Researcher: The target is an IreB family regulatory phosphoprotein, possibly just one domain of it, and the binder is an antibody Fv.

Target sequence: MDNSTITFSLDEVREADMKRILLTVYDALKEKGYNPISQLVGYLLSEDPTYITTHNNARSLIRRIDRDELLKAMVRSYLGE

Starting design: VH: DVQLQESGPSLVKPSQTLSLTCSVTGDSIKKDFWSWIRKFPGNRLEYMGYVLKSGSVLYNPSLKSRISITRDTSKNQYYLDLNSVTTEDTATYYCANFLRDYWGQGTLVTVSA VL: DIVLTQSPATLSVTPGNSVSLSCRASQSVSDYFHWYQQKSHESPRLLIKFVFVRTSGIPSRFSGSGSGTDFTLSINSVETEDFGMYFCQQSYNLIETFGGGTKLEIK

This is the structural model for those sequences.
């Protein structure tokens, strides 16, 4: 198995892990009574982690996501890629 | 709701290929990662591999030379082939999605002469 | 491979009492650590994700704790429906691994 194949597979798995974290953060925000989309957008635009509740360790989890990679994944998804 | 169901033979002879099907209803298999997991007698669970959204596969290295996972998006099914089985491959085989919120019922496959 | 070692292998408890199940990783898995429950004749069920987060529908008597290499599942006031197998699982790297399981049984 060459390194090119392994690298491609790693990128795809990392995107899936990012989604797993994002869904967990979404649920934590909803449980605390926030509008999860509004709070996530606020975080993405500002890099201010206080937009994200500490409930269920969500603030710590969201920091594991590379903001650029998340935005790229969201743009690809919206464009149907 | 998403449902997964394993199907295939319950008995396979040593040295043959174990072939199983996971049928998925309620969502398209193109939208998620889909995995095979097995549980040995004695309750040990082992991740076997995924088929990814792209159709690429990732295998547990311990199985790499013997395992093949494929899918047919038109039938909304994905498949496990495990070559050259021995009695040590006797296990209950499960299909499951990436988030593990959907599992099949499991199918026991016995490898015996 | 990251090895997960669960202890004890079997835990006998009278309903109403509380228990703790241990899982130790051979190297840090950060918080990419999850707990599953499997009752007799059922498929595994994701119980707690990312160390602390109960999956939807999981009763509050279940809680997780720990970090890095040492993790604990606590069940306060065990109920009869809680008996079965419990597995830990790491998703820190591509090769997911599971612990050997703890059987929770009636004393």
């Amino acid at each position: 198995m060459d390194n090119s194949t392994i690298t491609f597979s790693l990128d795809e798995v990392r995107e899936a892990d990012m989604k797993r974290i994002l869904l967990t953060v979404y649920d934590a925000l909803k449980e605390k009574g926030y509008n999860p989309i509004s709070q996530l957008v606020g975080y993405l635009l500002s890099e201010d982690p206080t937009y994200i509740t500490t409930h269920n360790n969500a603030r710590s989890l969201i920091r594991r996501i590379d903001r650029d990679e998340l935005l790229k994944a969201m743009v690809r998804s919206y464009l149907g890629e | 709701d998403v449902q997964l169901q394993e199907s295939g033979p319950s008995l396979v002879k040593p040295s043959q290929t174990l072939s199983l099907t996971c049928s998925v209803t309620g969502d398209s298999i193109k939208k998620d990662f889909w995995s095979w997991i097995r549980k040995f007698p004695g309750n040990r669970l082992e991740y076997m591999g995924y088929v990814l959204k792209s159709g690429s596969v990732l295998y547990n290295p311990s199985l790499k030379s013997r395992i093949s996972i494929t899918r047919d998006t038109s039938k909304n099914q994905y498949y496990l082939d495990l070559n050259s089985v021995t009695t040590e491959d006797t296990a209950t085989y499960y299909c499951a999605n990436f988030l593990r919120d959907y599992w099949g019922q499991g199918t026991l496959v016995t490898v015996s002469a | 491979d990251i090895v997960l070692t669960q202890s004890p292998a079997t835990l006998s408890v009278t309903p109403g009492n509380s228990v703790s199940l241990s899982c130790r990783a051979s190297q840090s898995v950060s918080d990419y650590f999850h707990w599953y429950q499997q009752k007799s004749h059922e498929s595994p069920r994701l119980l707690i994700k990312f160390v602390f987060v109960r999956t939807s529908g999981i009763p509050s008597r279940f809680s997780g704790s720990g970090s890095g290499t040492d993790f604990t599942l606590s069940i306060n006031s065990v109920e009869t429906e809680d008996f079965g197998m419990y597995f830990c699982q790491q998703s820190y790297n591509l090769i997911e691994t599971f612990g050997g399981g703890t059987k929770l049984e009636i004393k």

Where does the antibody sit?

Modeller: On a mostly helical surface, running from Phe8 to Thr24 and from Asn56 to Arg64. Target residues have no prefix, while H: and L: mark the heavy and light chains, each numbered sequentially. All structures and binding effects here are computed, not measured.

Researcher: The first step is H:L99N + L:V53S, in CDR-H3 and CDR-L2. What happens?

Modeller: Predicted binding is improved, and the pair becomes the incumbent, the best design so far. H:Asn99 lies against Arg20 as the leucine did, while L:Ser53 only grazes Thr24 and Asn56, where the valine packed. Polar side chains may suit these largely polar neighbours, but the two effects cannot be separated.

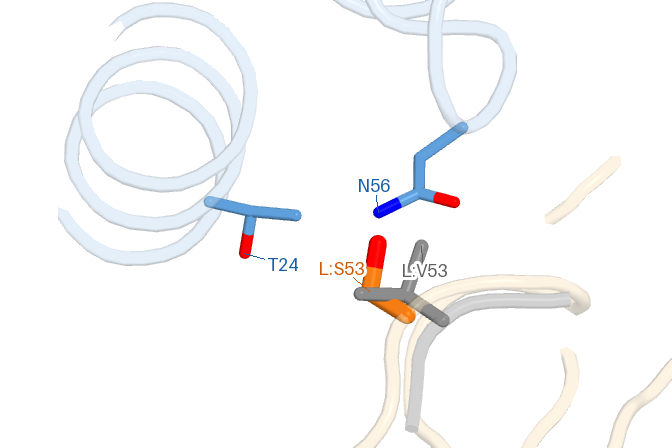
L:V53S beside Thr24 and Asn56, with the old side chain gray, the new one orange and target residues blue. Throughout, dashed lines are the polar contacts of just the one model drawn; the text follows the consensus of the predictions, so the two can differ.

Researcher: What about H:F98Y, also in CDR-H3?

Modeller: It outperforms the incumbent in silico and is kept. The phenylalanine packed against Ala16, Asp17 and Arg20. The tyrosine stays on Ala16 and hydrogen-bonds to Asp17, and the backbone of H:Asn99 gains a hydrogen bond to Arg20. The added hydroxyl probably helps by giving the carboxylate a partner that a bare ring cannot.

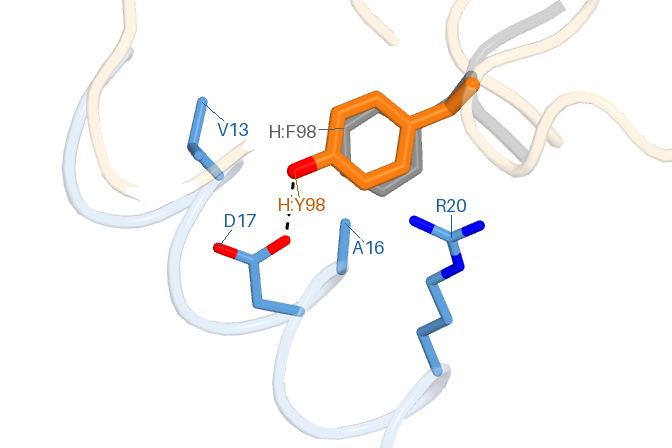
H:F98Y with Val13, Ala16, Asp17 and Arg20.

Researcher: And H:L58D, in CDR-H2?

Modeller: Predicted binding is sharply reduced, so the leucine stays. It rests against Ser9, whereas the aspartate variant has no reliable docked arrangement. Placing a short, charged group where a nonpolar one packed may be costly, particularly near an acidic stretch of the target.

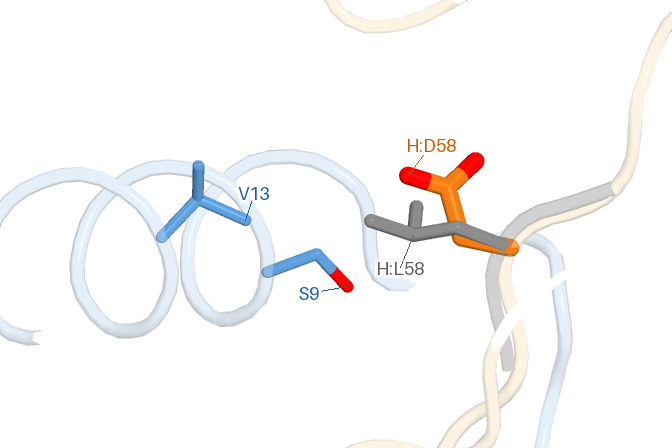
H:L58D, overlaid on the earlier design's pose, with Ser9 and Val13.

Researcher: How does the reversion H:N99L fare?

Modeller: It is a poorer predicted binder and is dropped. Leucine still packs on Arg20, but the backbone hydrogen bond to it disappears, as does one from H:Lys53 to Glu12. Gains elsewhere, including a salt bridge between L:Lys49 and Asp27, apparently do not compensate.

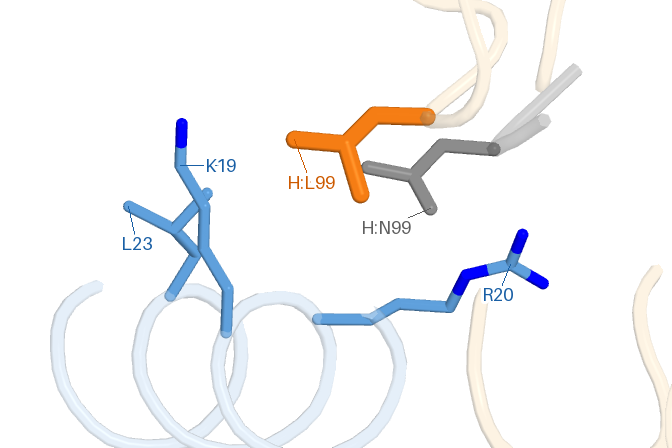
H:N99L with Lys19, Arg20 and Leu23.

Researcher: What does H:L52H + H:S56D do in CDR-H2?

Modeller: The modelled interface deteriorates badly, and neither mutation is kept. H:Leu52 packs against Ser9 and Glu12, which H:Ser56 only brushes, and the variant's placement is too uncertain to assign contacts. An aspartate could repel Glu12, or histidine could fit the leucine's space poorly.

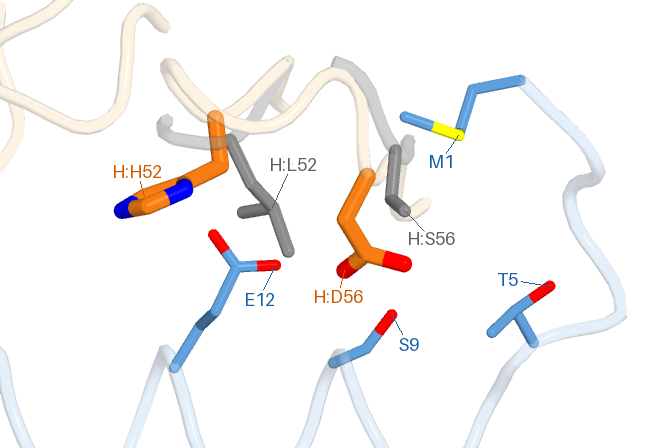
H:L52H + H:S56D, overlaid on the earlier design's pose, with Met1, Thr5, Ser9 and Glu12.

Researcher: The next step combines H:V57T + H:D101E + L:D31E + L:Y32F. What is the result?

Modeller: It is expected to be a stronger binder, and all four carry forward. In CDR-L1, L:Glu31 retains the aspartate's salt bridge with Arg64 and adds a hydrogen bond to Ser60, plausibly through its longer reach. L:Phe32 settles against Ile21 and Arg64, which the tyrosine was only skimming. H:Thr57 makes marginal contact with Met1 and Ser9, and position H:101 has no stable contact before or after. The contacts point toward the light chain, though no mutation is isolated.

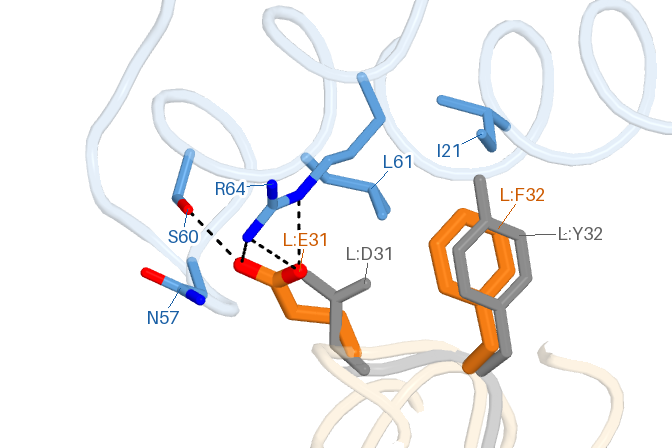
L:D31E + L:Y32F with Ile21, Asn57, Ser60, Leu61 and Arg64.

Researcher: Back in CDR-H2, what about H:L58W?

Modeller: It underperforms by a wide margin in silico and is discarded. Tryptophan gives up the packing on Ser9 and just grazes Met1. H:Tyr98 shifts its packing from Asp17 to Arg20, H:Tyr50 meets Val13, and H:Asn99 loses its backbone bond to Arg20. Taken with the aspartate, this suggests that position H:58 needs both leucine's nonpolar character and its moderate size.

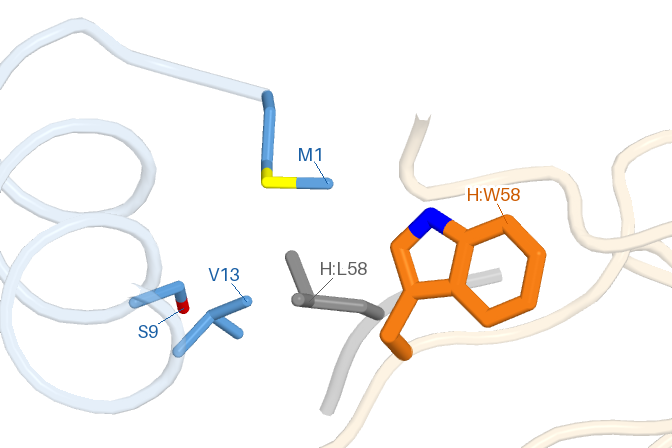
H:L58W with Met1, Ser9 and Val13.

Researcher: And H:F33I, in CDR-H1?

Modeller: The modelled interface improves, giving a new incumbent. The phenylalanine packed against Glu12, Val13 and Ala16, while isoleucine only lightly touches Glu12 and Ala16. Less contact does not explain the gain, although a smaller side chain might let neighbouring loops sit more comfortably.

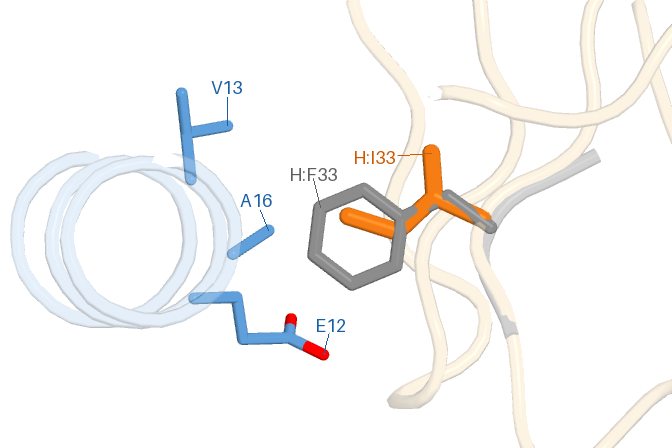
H:F33I with Glu12, Val13 and Ala16.

Researcher: What comes of L:E31N + L:S53G?

Modeller: A far poorer predicted binder with no trustworthy pose, so the incumbent stands. Neutral asparagine cannot replace the salt bridge from L:Glu31 to Arg64, and may not reach Ser60. L:Ser53 has little contact to lose, but glycine could loosen CDR-L2. The lost charge is a plausible cause, though not an isolated one.

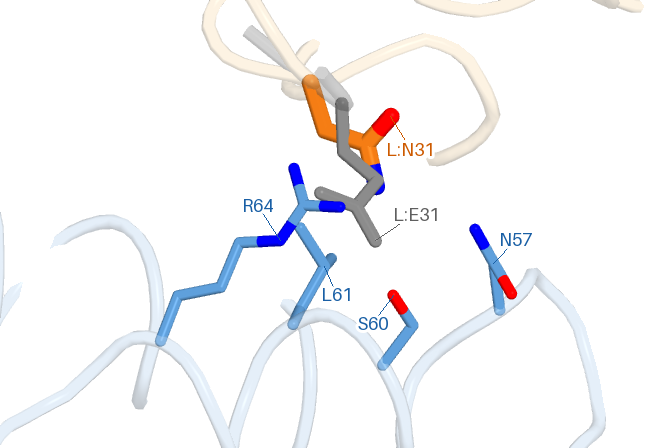
L:E31N with Asn57, Ser60, Leu61 and Arg64.

Researcher: How about H:N99W?

Modeller: Predicted binding is essentially unchanged, and asparagine stays. Tryptophan preserves the backbone bond to Arg20, spreads over Lys19, Arg20 and Leu23, and hydrogen-bonds to the backbone of Ala16. There is evidently room for a large ring, but the extra contacts bring no net gain.

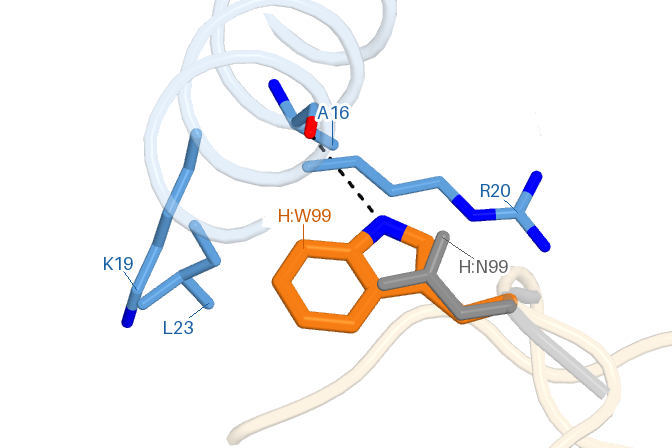
H:N99W with Ala16, Lys19, Arg20 and Leu23.

Researcher: What happens with H:N99L + H:E101F + L:E31D + L:F32Y?

Modeller: The set is expected to be a weaker binder and is set aside. H:Leu99 packs on Lys19, Arg20 and Leu23 without the backbone bond, though H:Tyr98 forms one to Arg20 and H:Phe101 packs there too. L:Asp31 keeps the Arg64 salt bridge but loses Ser60, and L:Tyr32 keeps Ile21 but leaves Arg64. These losses may outweigh the new packing, but no one mutation can be blamed.

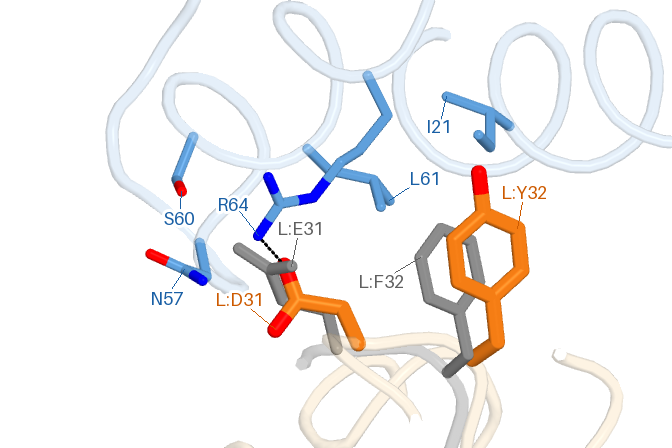
L:E31D + L:F32Y with Ile21, Asn57, Ser60, Leu61 and Arg64.

Researcher: And H:T57K, in CDR-H2?

Modeller: It performs about the same in silico, so threonine remains. Neither side chain holds a steady contact with the target, which probably explains why the added charge matters so little.

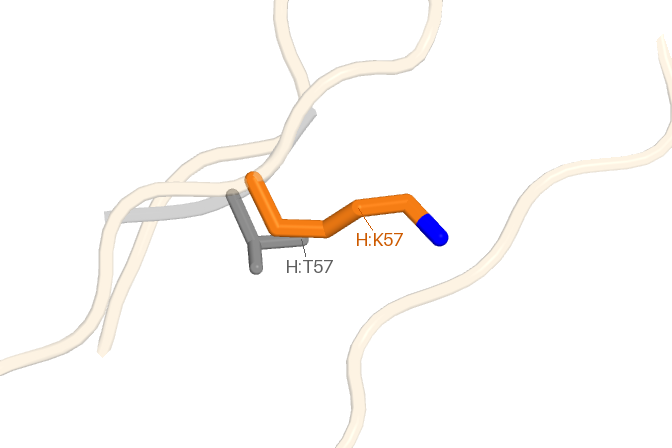
H:T57K, with no target residue near enough to be drawn.

Researcher: What does H:N99L do alone on the present incumbent?

Modeller: Predicted binding is reduced, and it is not adopted. Leucine again keeps the packing on Arg20 but loses the backbone bond, and L:Phe32 comes away from Ile21. Since both asparagine and tryptophan support that bond here, the side chain may matter through how it positions the loop.

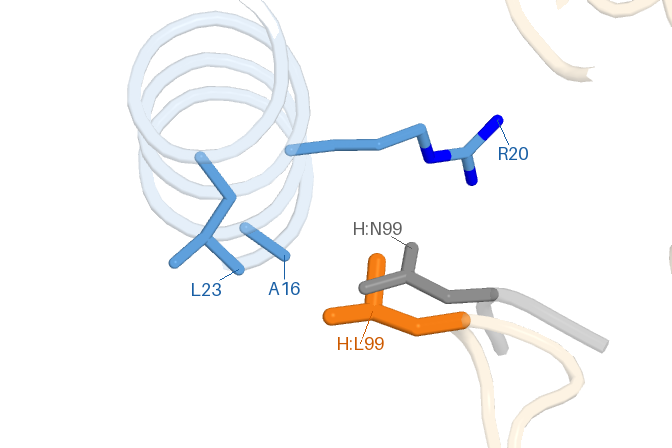
H:N99L with Ala16, Arg20 and Leu23.

Researcher: And when it is paired, as H:T57V + H:N99L?

Modeller: The pair underperforms in silico, leaving the incumbent in place. The same Arg20 bond and Ile21 packing go missing. H:Val57 merely brushes Met1, and L:Glu31 picks up a hydrogen bond to Asn57. The result resembles that of the leucine alone, making it the likelier cause.

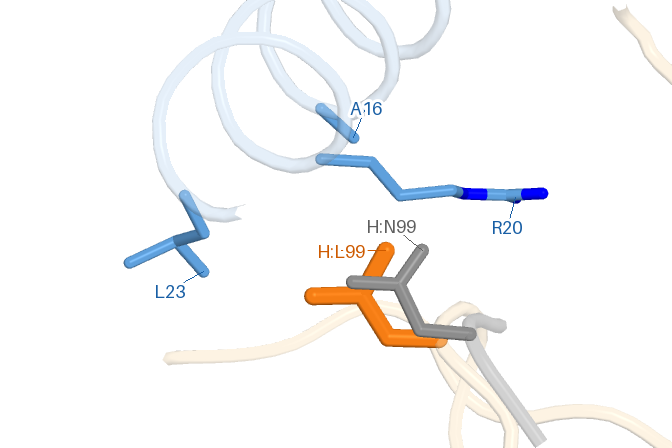
H:N99L with Ala16, Arg20 and Leu23.

Researcher: What about H:S54G + H:S56Y + H:Y98P + L:S53R?

Modeller: The modelled interface deteriorates severely, with no dependable pose, and all four are rejected. H:Ser54 packs on Phe8 and hydrogen-bonds to Glu12 through both backbone and side chain, and glycine lacks its hydroxyl. Proline cannot make the bond from H:Tyr98 to Asp17 and may distort CDR-H3. The other two mutations put bulky groups where serines scarcely met the target. Any of these could contribute.

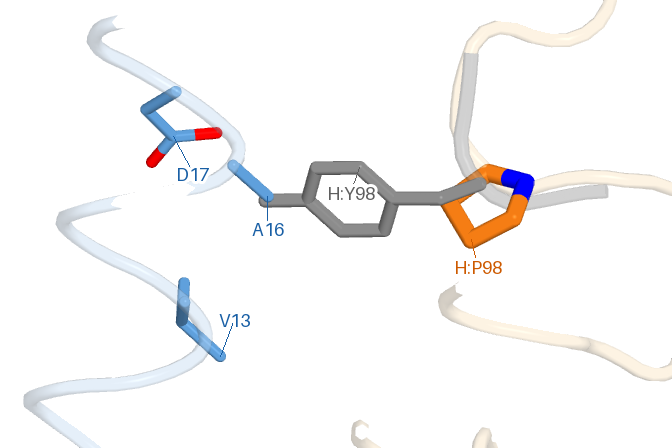
H:Y98P, overlaid on the earlier design's pose, with Val13, Ala16 and Asp17.

Researcher: How does H:Y98F + L:F32L compare?

Modeller: It is a poorer predicted binder and is not kept. H:Phe98 packs on Val13, Ala16 and Asp17 but cannot make the tyrosine's hydrogen bond, and L:Leu32 only skims Ile21 and Arg64. The backbone bond from H:Asn99 and the salt bridge from L:Glu31 also vanish, while L:Ser91 gains a bond to Arg20. This fits the earlier benefit of tyrosine, although the smaller L:Leu32 may share responsibility.

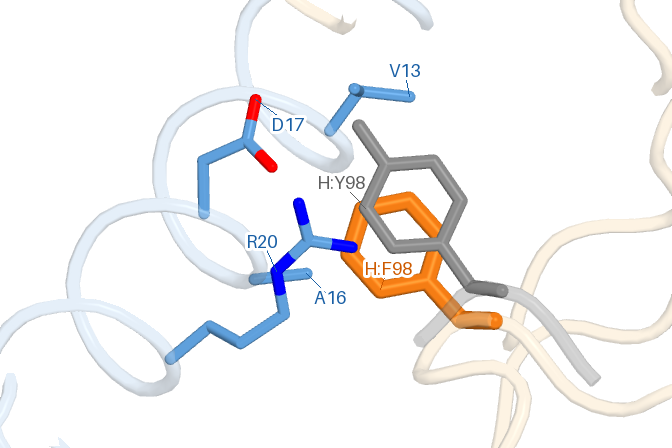
H:Y98F with Val13, Ala16, Asp17 and Arg20.

Researcher: Which design is best overall?

Modeller: The incumbent formed when H:F33I was added. It carries H:F33I + H:V57T + H:F98Y + H:L99N + H:D101E + L:D31E + L:Y32F + L:V53S, is expected to be a much stronger binder than the starting design, and has a confidently modelled interface.

Final design: VH: DVQLQESGPSLVKPSQTLSLTCSVTGDSIKKDIWSWIRKFPGNRLEYMGYVLKSGSTLYNPSLKSRISITRDTSKNQYYLDLNSVTTEDTATYYCANYNREYWGQGTLVTVSA VL: DIVLTQSPATLSVTPGNSVSLSCRASQSVSEFFHWYQQKSHESPRLLIKFVFSRTSGIPSRFSGSGSGTDFTLSINSVETEDFGMYFCQQSYNLIETFGGGTKLEIK

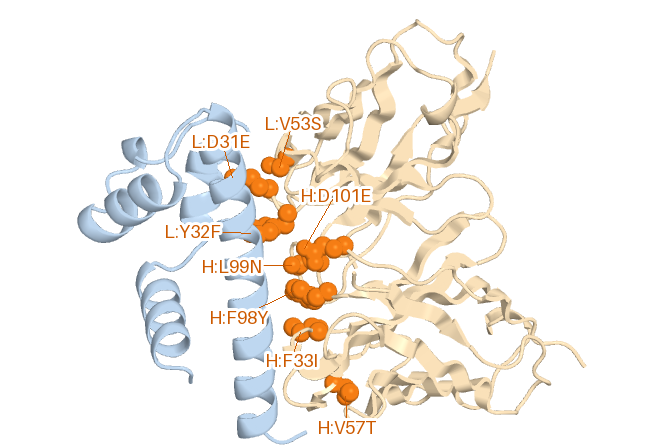
The whole final complex, with the target pale blue, the binder pale orange and side chains that differ from the start as orange spheres.

Researcher: So what does this target want from a binder?

Modeller: The predictions favor hydrogen-bonding or oppositely charged partners for its charged residues, surrounded by well-fitted packing. In CDR-H3, that means tyrosine at H:98 for Asp17, and a residue at H:99 that supports the backbone bond to Arg20, with asparagine and tryptophan doing about equally well. Around Ser9 and Glu12, the best design retains H:Leu52, H:Ser54 and H:Leu58, and isoleucine is preferred to phenylalanine at H:33.

On the light chain, the predictions favor glutamate at L:31 for Arg64 and Ser60, and phenylalanine at L:32 against Ile21 and Arg64, though both were only changed alongside other positions. L:Phe50, L:Phe52 and L:Leu94 supply further packing but were never varied.

The clearest things to avoid are aspartate or tryptophan at H:58 and leucine at H:99. Combinations that add acid near Glu12, remove the charge facing Arg64, or strip the hydroxyls from H:Ser54 and H:Tyr98 also fare badly. Position H:57 looks tolerant, and extra contact alone is no guarantee of better predicted binding.